# Shaping an antibody against ATP synthase subunit delta

The target is ATP synthase subunit delta from Bacillota.

Target sequence: MAELVGKRYGSAFFQLAKEENIVKEMYEEFKFVNDTVKNEKDLKILLESPRLNADEKKEIIENIFSGKVNAKLLGLLKLIIEKRRIKSLNDIFNEFKALVDEDNNKIKATAVTVVEMKDKELNDLKTLLEEKLNQKVELKNVIDKTLLGGVLLRIGDKVIDGSIKRRMELLREDLLKIKVI

Starting Fv, with heavy (HC) and light (LC) chains each numbered sequentially: VH: DVQLQESGPSLVKPSQTLSLTCSVTGDSIRLFAWSWIRKFPGNRLEYMGYVFSKELIYYNPSLKSRISITRDTSKNQYYLDLNSVTTEDTATYYCANFNGPYWGQGTLVTVSA VL: DIVLTQSPATLSVTPGNSVSLSCRASQSISSNLHWYQQKSHESPRLLIKAASTRVSGIPSRFSGSGSGTDFTLSINSVETEDFGMYFCQQRYLDSVTFGGGTKLEIK

Predicted structure:
């Protein structure tokens, strides 16, 4: 049960942070909050006490953390309190941290094309990259009508040009070389 | 209405401990974090620290070896102790709640022989 | 650790004109930047919290903007009561610091 609560709230907050492009900031802030609650016994006792109602616990969180952390993280903390999940805060943070660590280990790639790639073609390219690199890949398609045709693949600082059939064969060969490097 | 009032000596000799009290009326101090701030001659503000509880305290690193901030919920007061003062500690000292908006009027403390 | 640099140090303005005050943080503090006003012989007064949220009772001519490292307090149509010191403050995570202040004075 505690593991499932951690996954539910941790992954939801990670998705929010990823969508808002604030993953790094939210990690630093959430770590600070979790460490504060874990290490400050009086605060932990108050937040976990059955003698305080949810509104009182939310007021404590507001009084300590407002102005120190992003409002979205404050919102998560208040939701956790409302749903009576404050005892699972460390599990929620650990799931969030695991997703951040996994995301940091993903290779970011962009396929730049004249026309939008079909979902199957994009997934096939993603799978090929993941097999070649032996690592998870986040691949997105960007349309650039100024290309002469084909696919321009950006992997970190490297650019691989696969704009014709022959170039597609060279692209395949270049992908095989990246794993050796 | 929450009101804060600083009290303590206006003159302290070098090497002594500066001790100030903030008395809070209008609400309990129990569920808030409470700050000390000082203003030097020349209009520079320095955040000194806050207290919420015995274990949830922040001190400005430049003061950490000399500062203590404590509270007494039964008296609805919180305190500043600053050890080993020098003339450079001459300032107007304010108490305030951490998130605002409540501030005391300030008390000028002069450190001189 | 986090240094706030305010500029200019002094800003002279004729009442009725608009001004902008700058605060720069030595590292990103997200939106955790707060603005205070302090007039002679008064306590500081919180104007703006969290970069852009005006505190209840503060006139609408005050507004704040920015995130990350660069923040601005704007005063549209300065009034004679607005002259005094302005401080930015950050409370990011486990640190609290003030900027050096900007003096707003009559031209």
């Amino acid at each position: 049960m505690a593991e499932l609560v951690g996954k539910r709230y941790g992954s939801a907050f990670f998705q929010l942070a990823k969508e808002e492009n604030i993953v790094k900031e939210m990690y630093e802030e959430f770590k600070f909050v979790n460490d504060t609650v874990k290490n400050e016994k009086d605060l932990k006792i108050l937040l976990e006490s059955p003698r305080l109602n949810a509104d009182e616990k939310k007021e404590i969180i507001e009084n300590i953390f407002s102005g120190k952390v992003n409002a979205k993280l404050l919102g998560l903390l208040k939701l956790i309190i409302e749903k009576r999940r404050i005892k699972s805060l460390n599990d929620i943070f650990n799931e969030f941290k695991a997703l951040v660590d996994e995301d940091n280990n993903k290779i970011k790639a962009t396929a730049v094309t004249v026309v939008e790639m079909k979902d199957k073609e994009l997934n096939d390219l993603k799978t090929l990259l993941e097999e070649k690199l032996n690592q998870k890949v986040e691949l997105k398609n960007v349309i650039d009508k100024t290309l002469l045709g084909g696919v321009l693949l950006r992997i970190g600082d490297k650019v691989i040009d696969g704009s014709i059939k022959r170039r597609m064969e060279l692209l395949r060969e270049d992908l095989l070389k990246i794993k050796v490097i | 209405d929450v009101q804060l009032q600083e009290s303590g000596p206006s003159l302290v000799k070098p090497s002594q401990t500066l001790s100030l009290t903030c008395s809070v009326t209008g609400d309990s101090i129990r569920l808030f974090a409470w700050s000390w701030i000082r203003k030097f001659p020349g209009n520079r503000l320095e955040y000194m620290g806050y207290v919420f509880s015995k274990e949830l305290i922040y001190y400005n690193p430049s003061l950490k070896s000399r500062i203590s901030i404590t509270r007494d919920t039964s008296k609805n007061q919180y305190y500043l102790d600053l050890n080993s003062v020098t003339t450079e500690d001459t300032a107007t000292y304010y108490c305030a709640n951490f998130n605002g908006p409540y501030w005391g009027q300030g008390t000028l403390v002069t450190v001189s022989a | 650790d986090i240094v706030l640099t305010q500029s200019p140090a002094t800003l002279s303005v004729t009442p009725g004109n608009s001004v902008s005050l700058s605060c720069r943080a030595s590292q990103s503090i997200s939106s955790n930047l707060h603005w205070y006003q302090q007039k002679s012989h008064e306590s500081p007064r919180l104007l703006i919290k969290a970069a852009s949220t005006r505190v209840s009772g503060i006139p609408s001519r005050f507004s704040g903007s920015g995130s990350g490292t660069d923040f601005t307090l704007s005063i549209n149509s300065v009034e004679t009561e607005d002259f005094g010191m302005y401080f930015c403050q950050q409370r990011y995570l486990d640190s609290v610091t003030f900027g050096g202040g900007t003096k707003l004075e009559i031209k």

Every structure and binding outcome here is computed rather than measured.

## 1. HC positions 30 and 52

What happens with serine in place of HC Arg30 and glycine in place of HC Phe52?

Prediction: The variant underperforms in silico, so the start remains the working design. Neither has a reliable placement on the target, so contacts cannot explain the difference.

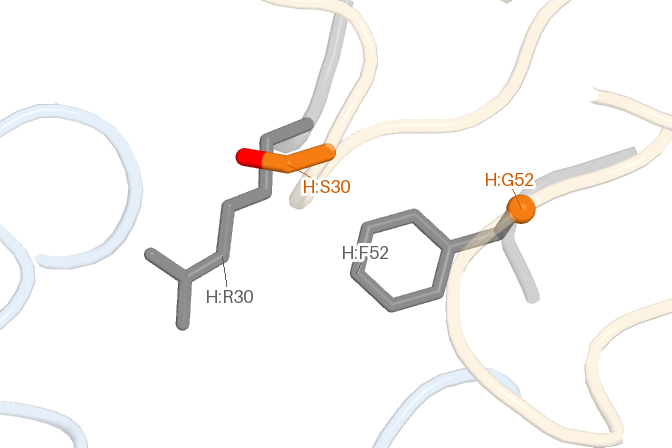
HC Ser30 and Gly52, with the old binder overlaid on the new pose (old side chains gray, new orange; target residues blue, though none is near enough here). The close-ups each come from a single predicted structure, whose polar contacts are dashed; the text goes by what most predictions agree on, which may be fewer bonds.

## 2. HC position 31 and LC position 32

What about arginine in place of HC Leu31 and serine in place of LC Asn32?

Prediction: The modelled interface improves, and both mutations are kept. The antibody now settles on the target, where HC Arg31 forms a salt bridge with target Glu56, something leucine cannot do. LC Ser32 hydrogen-bonds to the backbone of target Gly67. Either mutation could be responsible.

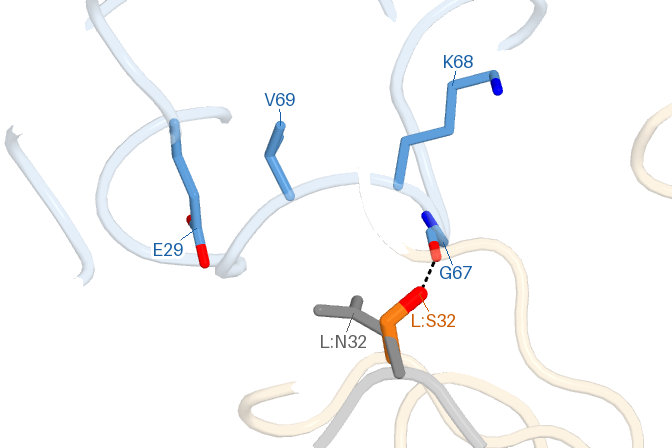
Serine in place of LC Asn32, with target Glu29, Gly67, Lys68 and Val69.

## 3. LC position 94

How does leucine in place of LC Asp94 fare?

Prediction: Predicted binding is much weaker, and aspartate stays. It only grazes target Phe32 and Lys68, yet with leucine the antibody's placement becomes uncertain. Such faint contacts do not explain the size of the loss.

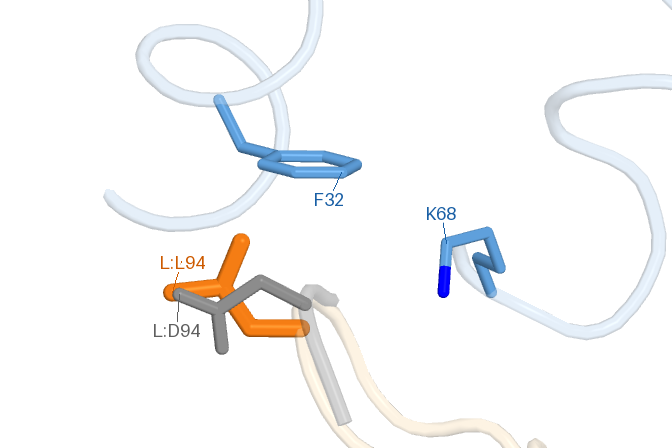
Leucine in place of LC Asp94, with target Phe32 and Lys68.

## 4. HC position 50 and LC positions 30, 91 and 92

What follows from leucine in place of HC Tyr50, aspartate in place of LC Ser30, tyrosine in place of LC Arg91 and phenylalanine in place of LC Tyr92?

Prediction: The set is strongly disfavored by the calculation and dropped, with no dependable pose. In the working design, HC Tyr50 hydrogen-bonds to target Lys68, and LC Arg91 brushes the same loop. LC Ser30 hydrogen-bonds to target Glu29, against which LC Tyr92 rests. Aspartate might repel that glutamate, but no mutation is isolated.

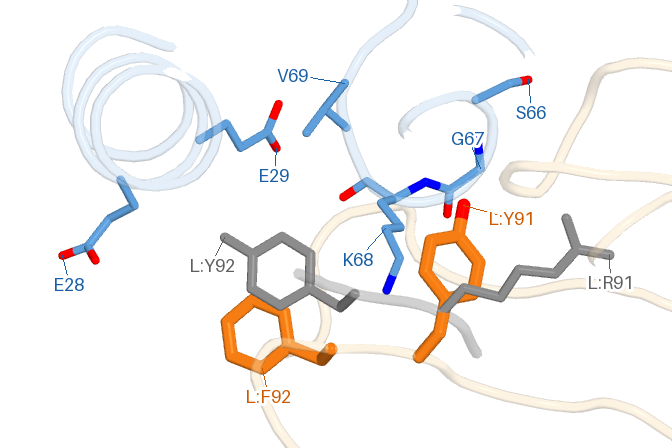
LC Tyr91 and Phe92 overlaid on the earlier pose, with target Glu29, Gly67 and Lys68.

## 5. HC position 53

What does aspartate in place of HC Ser53 do?

Prediction: The modelled interface deteriorates sharply, so serine stays. Its hydroxyl hydrogen-bonds to target Glu40, whereas the variant finds no settled placement. A negative charge beside target Glu40 and Asp42 is probably repelled.

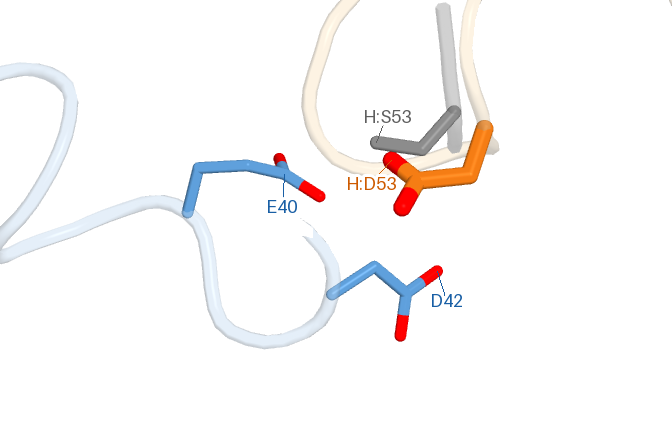
HC Asp53 overlaid on the earlier pose, with target Glu40 and Asp42.

## 6. HC positions 31 and 56

And isoleucine in place of HC Arg31, with glycine in place of HC Leu56?

Prediction: The pair badly underperforms in silico and is discarded. Isoleucine cannot keep the salt bridge to target Glu56, and glycine cannot reproduce leucine's packing against target Thr36 and Glu40. Either loss might explain why the pose becomes unreliable.

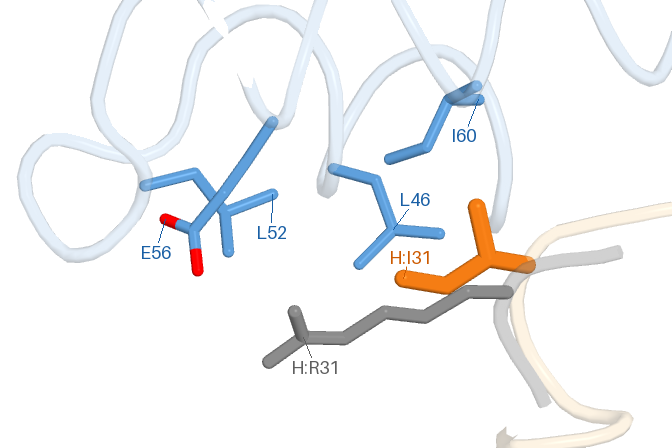
HC Ile31 overlaid on the earlier pose, with target Leu46, Leu52, Glu56 and Ile60.

## 7. HC position 32 and LC position 91

What comes of tyrosine in place of HC Phe32 and serine in place of LC Arg91?

Prediction: Predicted binding is stronger, and both join the working design. Tyrosine lies against target Asn63, as phenylalanine does. Serine hydrogen-bonds to the backbone of target Gly67, which arginine only skims, so a shorter side chain may fit better. Elsewhere, LC Lys49 gains a hydrogen bond to target Ser66, while HC Asn99 and LC His34 lose theirs to the target backbone.

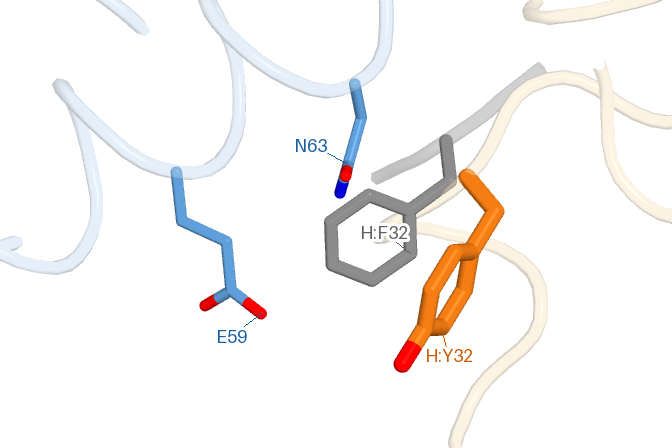
Tyrosine in place of HC Phe32, with target Glu59 and Asn63.

## 8. HC position 31 and LC position 30

How do histidine in place of HC Arg31 and phenylalanine in place of LC Ser30 compare?

Prediction: Predicted binding is about the same, and neither is adopted. Histidine trades salt bridges with target Glu56 and Glu59 for packing on target Ile60. Phenylalanine meets target Glu25, where serine only brushes target Glu29. Gains and losses may cancel.

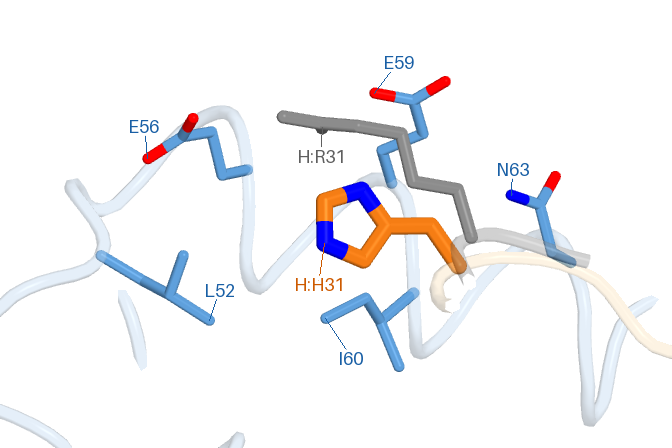
Histidine in place of HC Arg31, with target Glu56, Glu59, Ile60 and Asn63.

## 9. HC position 32 and LC position 92

What about threonine in place of HC Tyr32 and phenylalanine in place of LC Tyr92?

Prediction: The calculation heavily disfavors this variant, and both tyrosines stay. No trustworthy pose remains. Threonine removes the ring lying on target Asn63, while phenylalanine removes a hydroxyl from the residue against target Glu29. Either could matter.

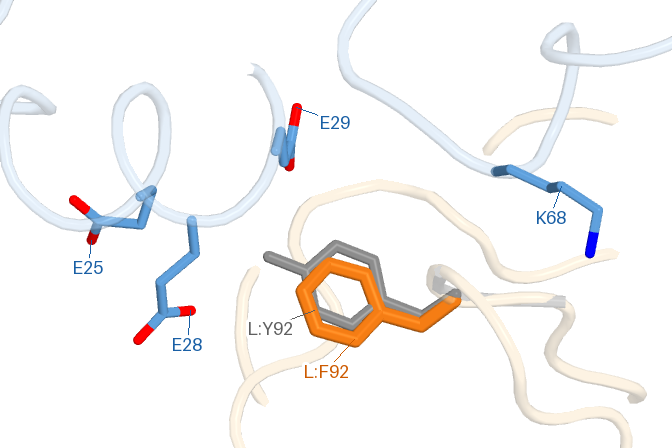
Phenylalanine in place of LC Tyr92, with target Glu25, Glu28, Glu29 and Lys68.

## 10. LC positions 32 and 91

What happens with histidine in place of LC Ser32 and lysine in place of LC Ser91?

Prediction: The modelled interface deteriorates, so the serines remain. Their hydrogen bonds to the backbone of target Gly67 disappear, as does the bond from LC Lys49 to target Ser66. Histidine does bond to target Glu29, and lysine leans on target Gly67, but the added bulk may suit this loop poorly.

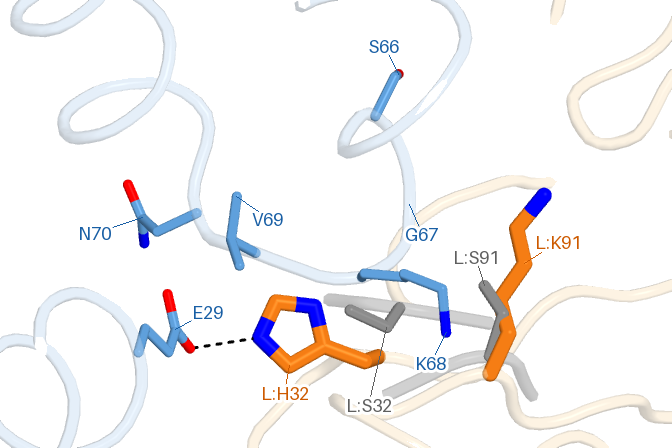
LC His32 and Lys91, with target Glu29 and Ser66 through Asn70.

## 11. LC position 94

How does leucine in place of LC Asp94 fare in the current working design?

Prediction: Predicted binding is again much weaker, and leucine is rejected. It packs against target Phe32, which aspartate only grazes, while LC Lys49 loses its hydrogen bond to target Ser66. A new hydrophobic contact evidently guarantees no gain.

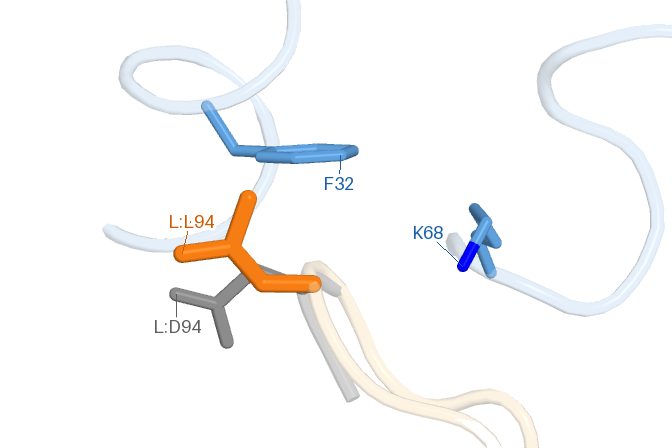
Leucine in place of LC Asp94, with target Phe32 and Lys68.

## 12. LC position 91

What does glycine in place of LC Ser91 do?

Prediction: It far outperforms the working design in silico and is kept. The hydrogen bond to target Gly67 gives way to slight contact with target Gly67 and Lys68. Elsewhere, HC Arg30, Arg31 and Phe52 gain packing on target Leu46, Ile60 and Glu40, respectively, and a like-charge approach between HC Glu55 and target Glu40 disappears. Removing the side chain may let the whole antibody seat better, outweighing losses such as HC Arg31's salt bridge to target Glu59.

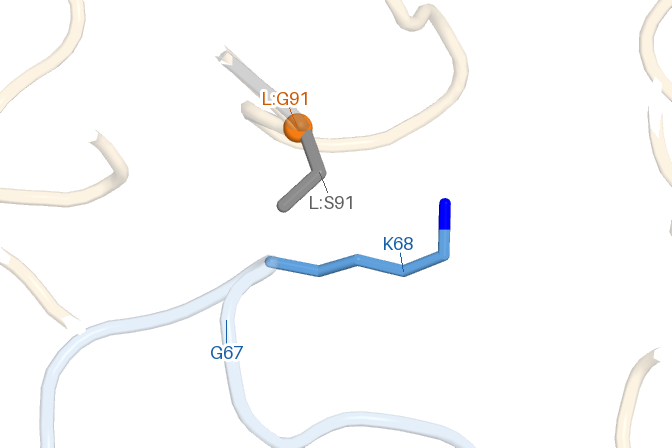
Glycine in place of LC Ser91, with target Gly67 and Lys68.

## 13. LC position 94

And asparagine in place of LC Asp94?

Prediction: The calculation finds little difference, so aspartate stays. Packing on target Phe32 fades to a light touch. Since asparagine is tolerated and leucine is not, polarity seems to matter more than charge here.

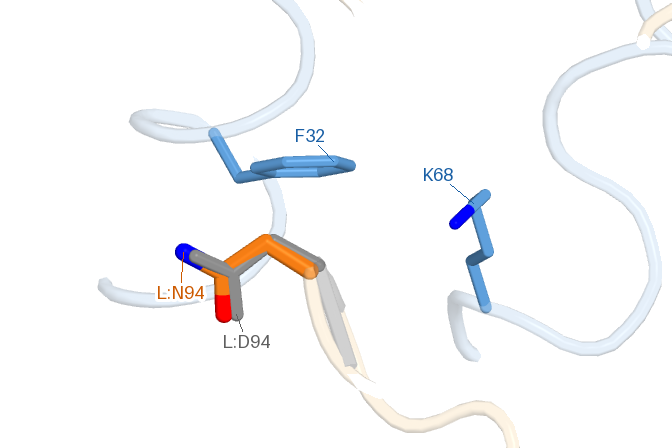
Asparagine in place of LC Asp94, with target Phe32 and Lys68.

## 14. HC positions 50, 55, 98 and 99

What follows from phenylalanine in place of HC Tyr50, arginine in place of HC Glu55, leucine in place of HC Phe98 and aspartate in place of HC Asn99?

Prediction: The modelled interface deteriorates greatly, and the set is dropped. Target Lys68 loses its hydrogen bond from HC Tyr50 and its packing with HC Phe98. Arginine merely skims target Asn39 and Glu40, and aspartate, like asparagine, hardly reaches the target. The pose shifts and HC Arg31 loses its salt bridge, so blame is hard to assign.

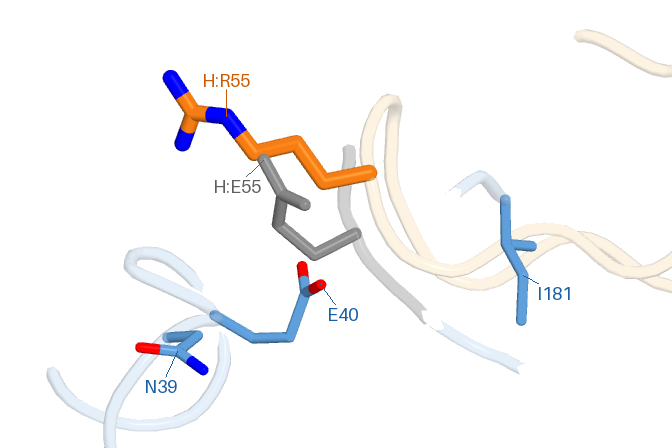
Arginine in place of HC Glu55, with target Asn39, Glu40 and Ile181.

## 15. HC positions 32 and 53

What comes of phenylalanine in place of HC Tyr32 and glycine in place of HC Ser53?

Prediction: Predicted binding holds roughly steady, and the working design is unchanged. Either ring rests on target Asn63, suggesting the hydroxyl is dispensable. Glycine gives up serine's hydrogen bonds to target Glu40 and Asp42, apparently at little cost.

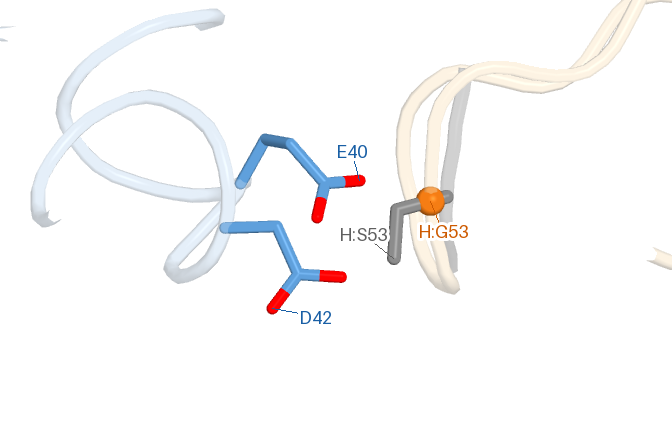
Glycine in place of HC Ser53, with target Glu40 and Asp42.

## 16. HC positions 33, 55 and 101 and LC position 55

What about leucine in place of HC Ala33, arginine in place of HC Glu55, aspartate in place of HC Pro101 and leucine in place of LC Val55?

Prediction: The variant is favored by the calculation, and all four are kept. HC Leu33 packs against target Ile64, which alanine scarcely reaches. HC Arg55 retains glutamate's contacts with target Asn39 and Glu40, with a charge that may suit them better. The other two make no consistent target contact. HC Asn99 gains a hydrogen bond to target Ser66, while LC Ser32 loses its bond to target Gly67. No single mutation can take the credit.

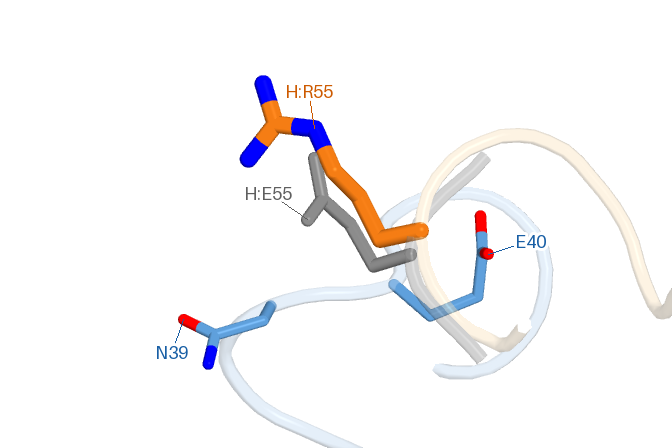
Arginine in place of HC Glu55, with target Asn39 and Glu40.

## What this target wants

Variant 16 is the best overall, with predicted binding far stronger than the start's. It carries new HC Arg31, Tyr32, Leu33, Arg55 and Asp101, and LC Ser32, Leu55 and Gly91.

Final design: VH: DVQLQESGPSLVKPSQTLSLTCSVTGDSIRRYLWSWIRKFPGNRLEYMGYVFSKRLIYYNPSLKSRISITRDTSKNQYYLDLNSVTTEDTATYYCANFNGDYWGQGTLVTVSA VL: DIVLTQSPATLSVTPGNSVSLSCRASQSISSSLHWYQQKSHESPRLLIKAASTRLSGIPSRFSGSGSGTDFTLSINSVETEDFGMYFCQQGYLDSVTFGGGTKLEIK

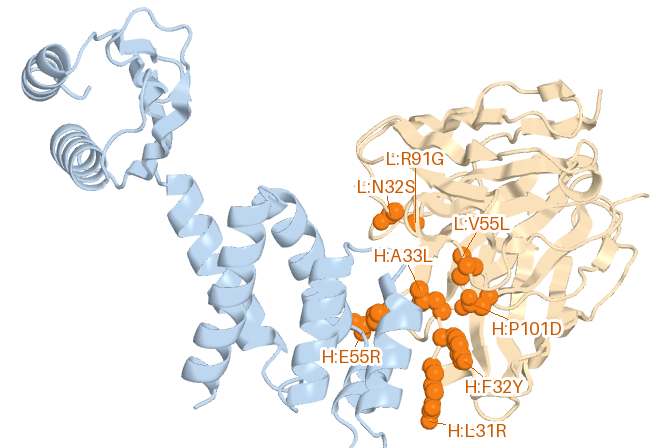
The final complex, target pale blue and binder pale orange, with side chains that differ from the start as orange spheres.

The predictions favor positive side chains facing the target's acids: HC Arg31, HC Arg71 and LC Lys49 pair with target Glu56, Asp42 and Glu62, respectively. They also favor an aromatic ring at HC 32 against target Asn63, and hydrophobic HC Leu33 and Phe52 against target Ile64. HC Tyr50, HC Phe98 and the backbone of LC Leu93 hold target Lys68, while LC Tyr92 bonds to target Glu29.

The clearest single predicted gain comes from glycine at LC 91, beside target Gly67. The calculations argue against bulk there, against negative charge at HC 53, and against leucine at LC 94, where a small polar side chain is preferred.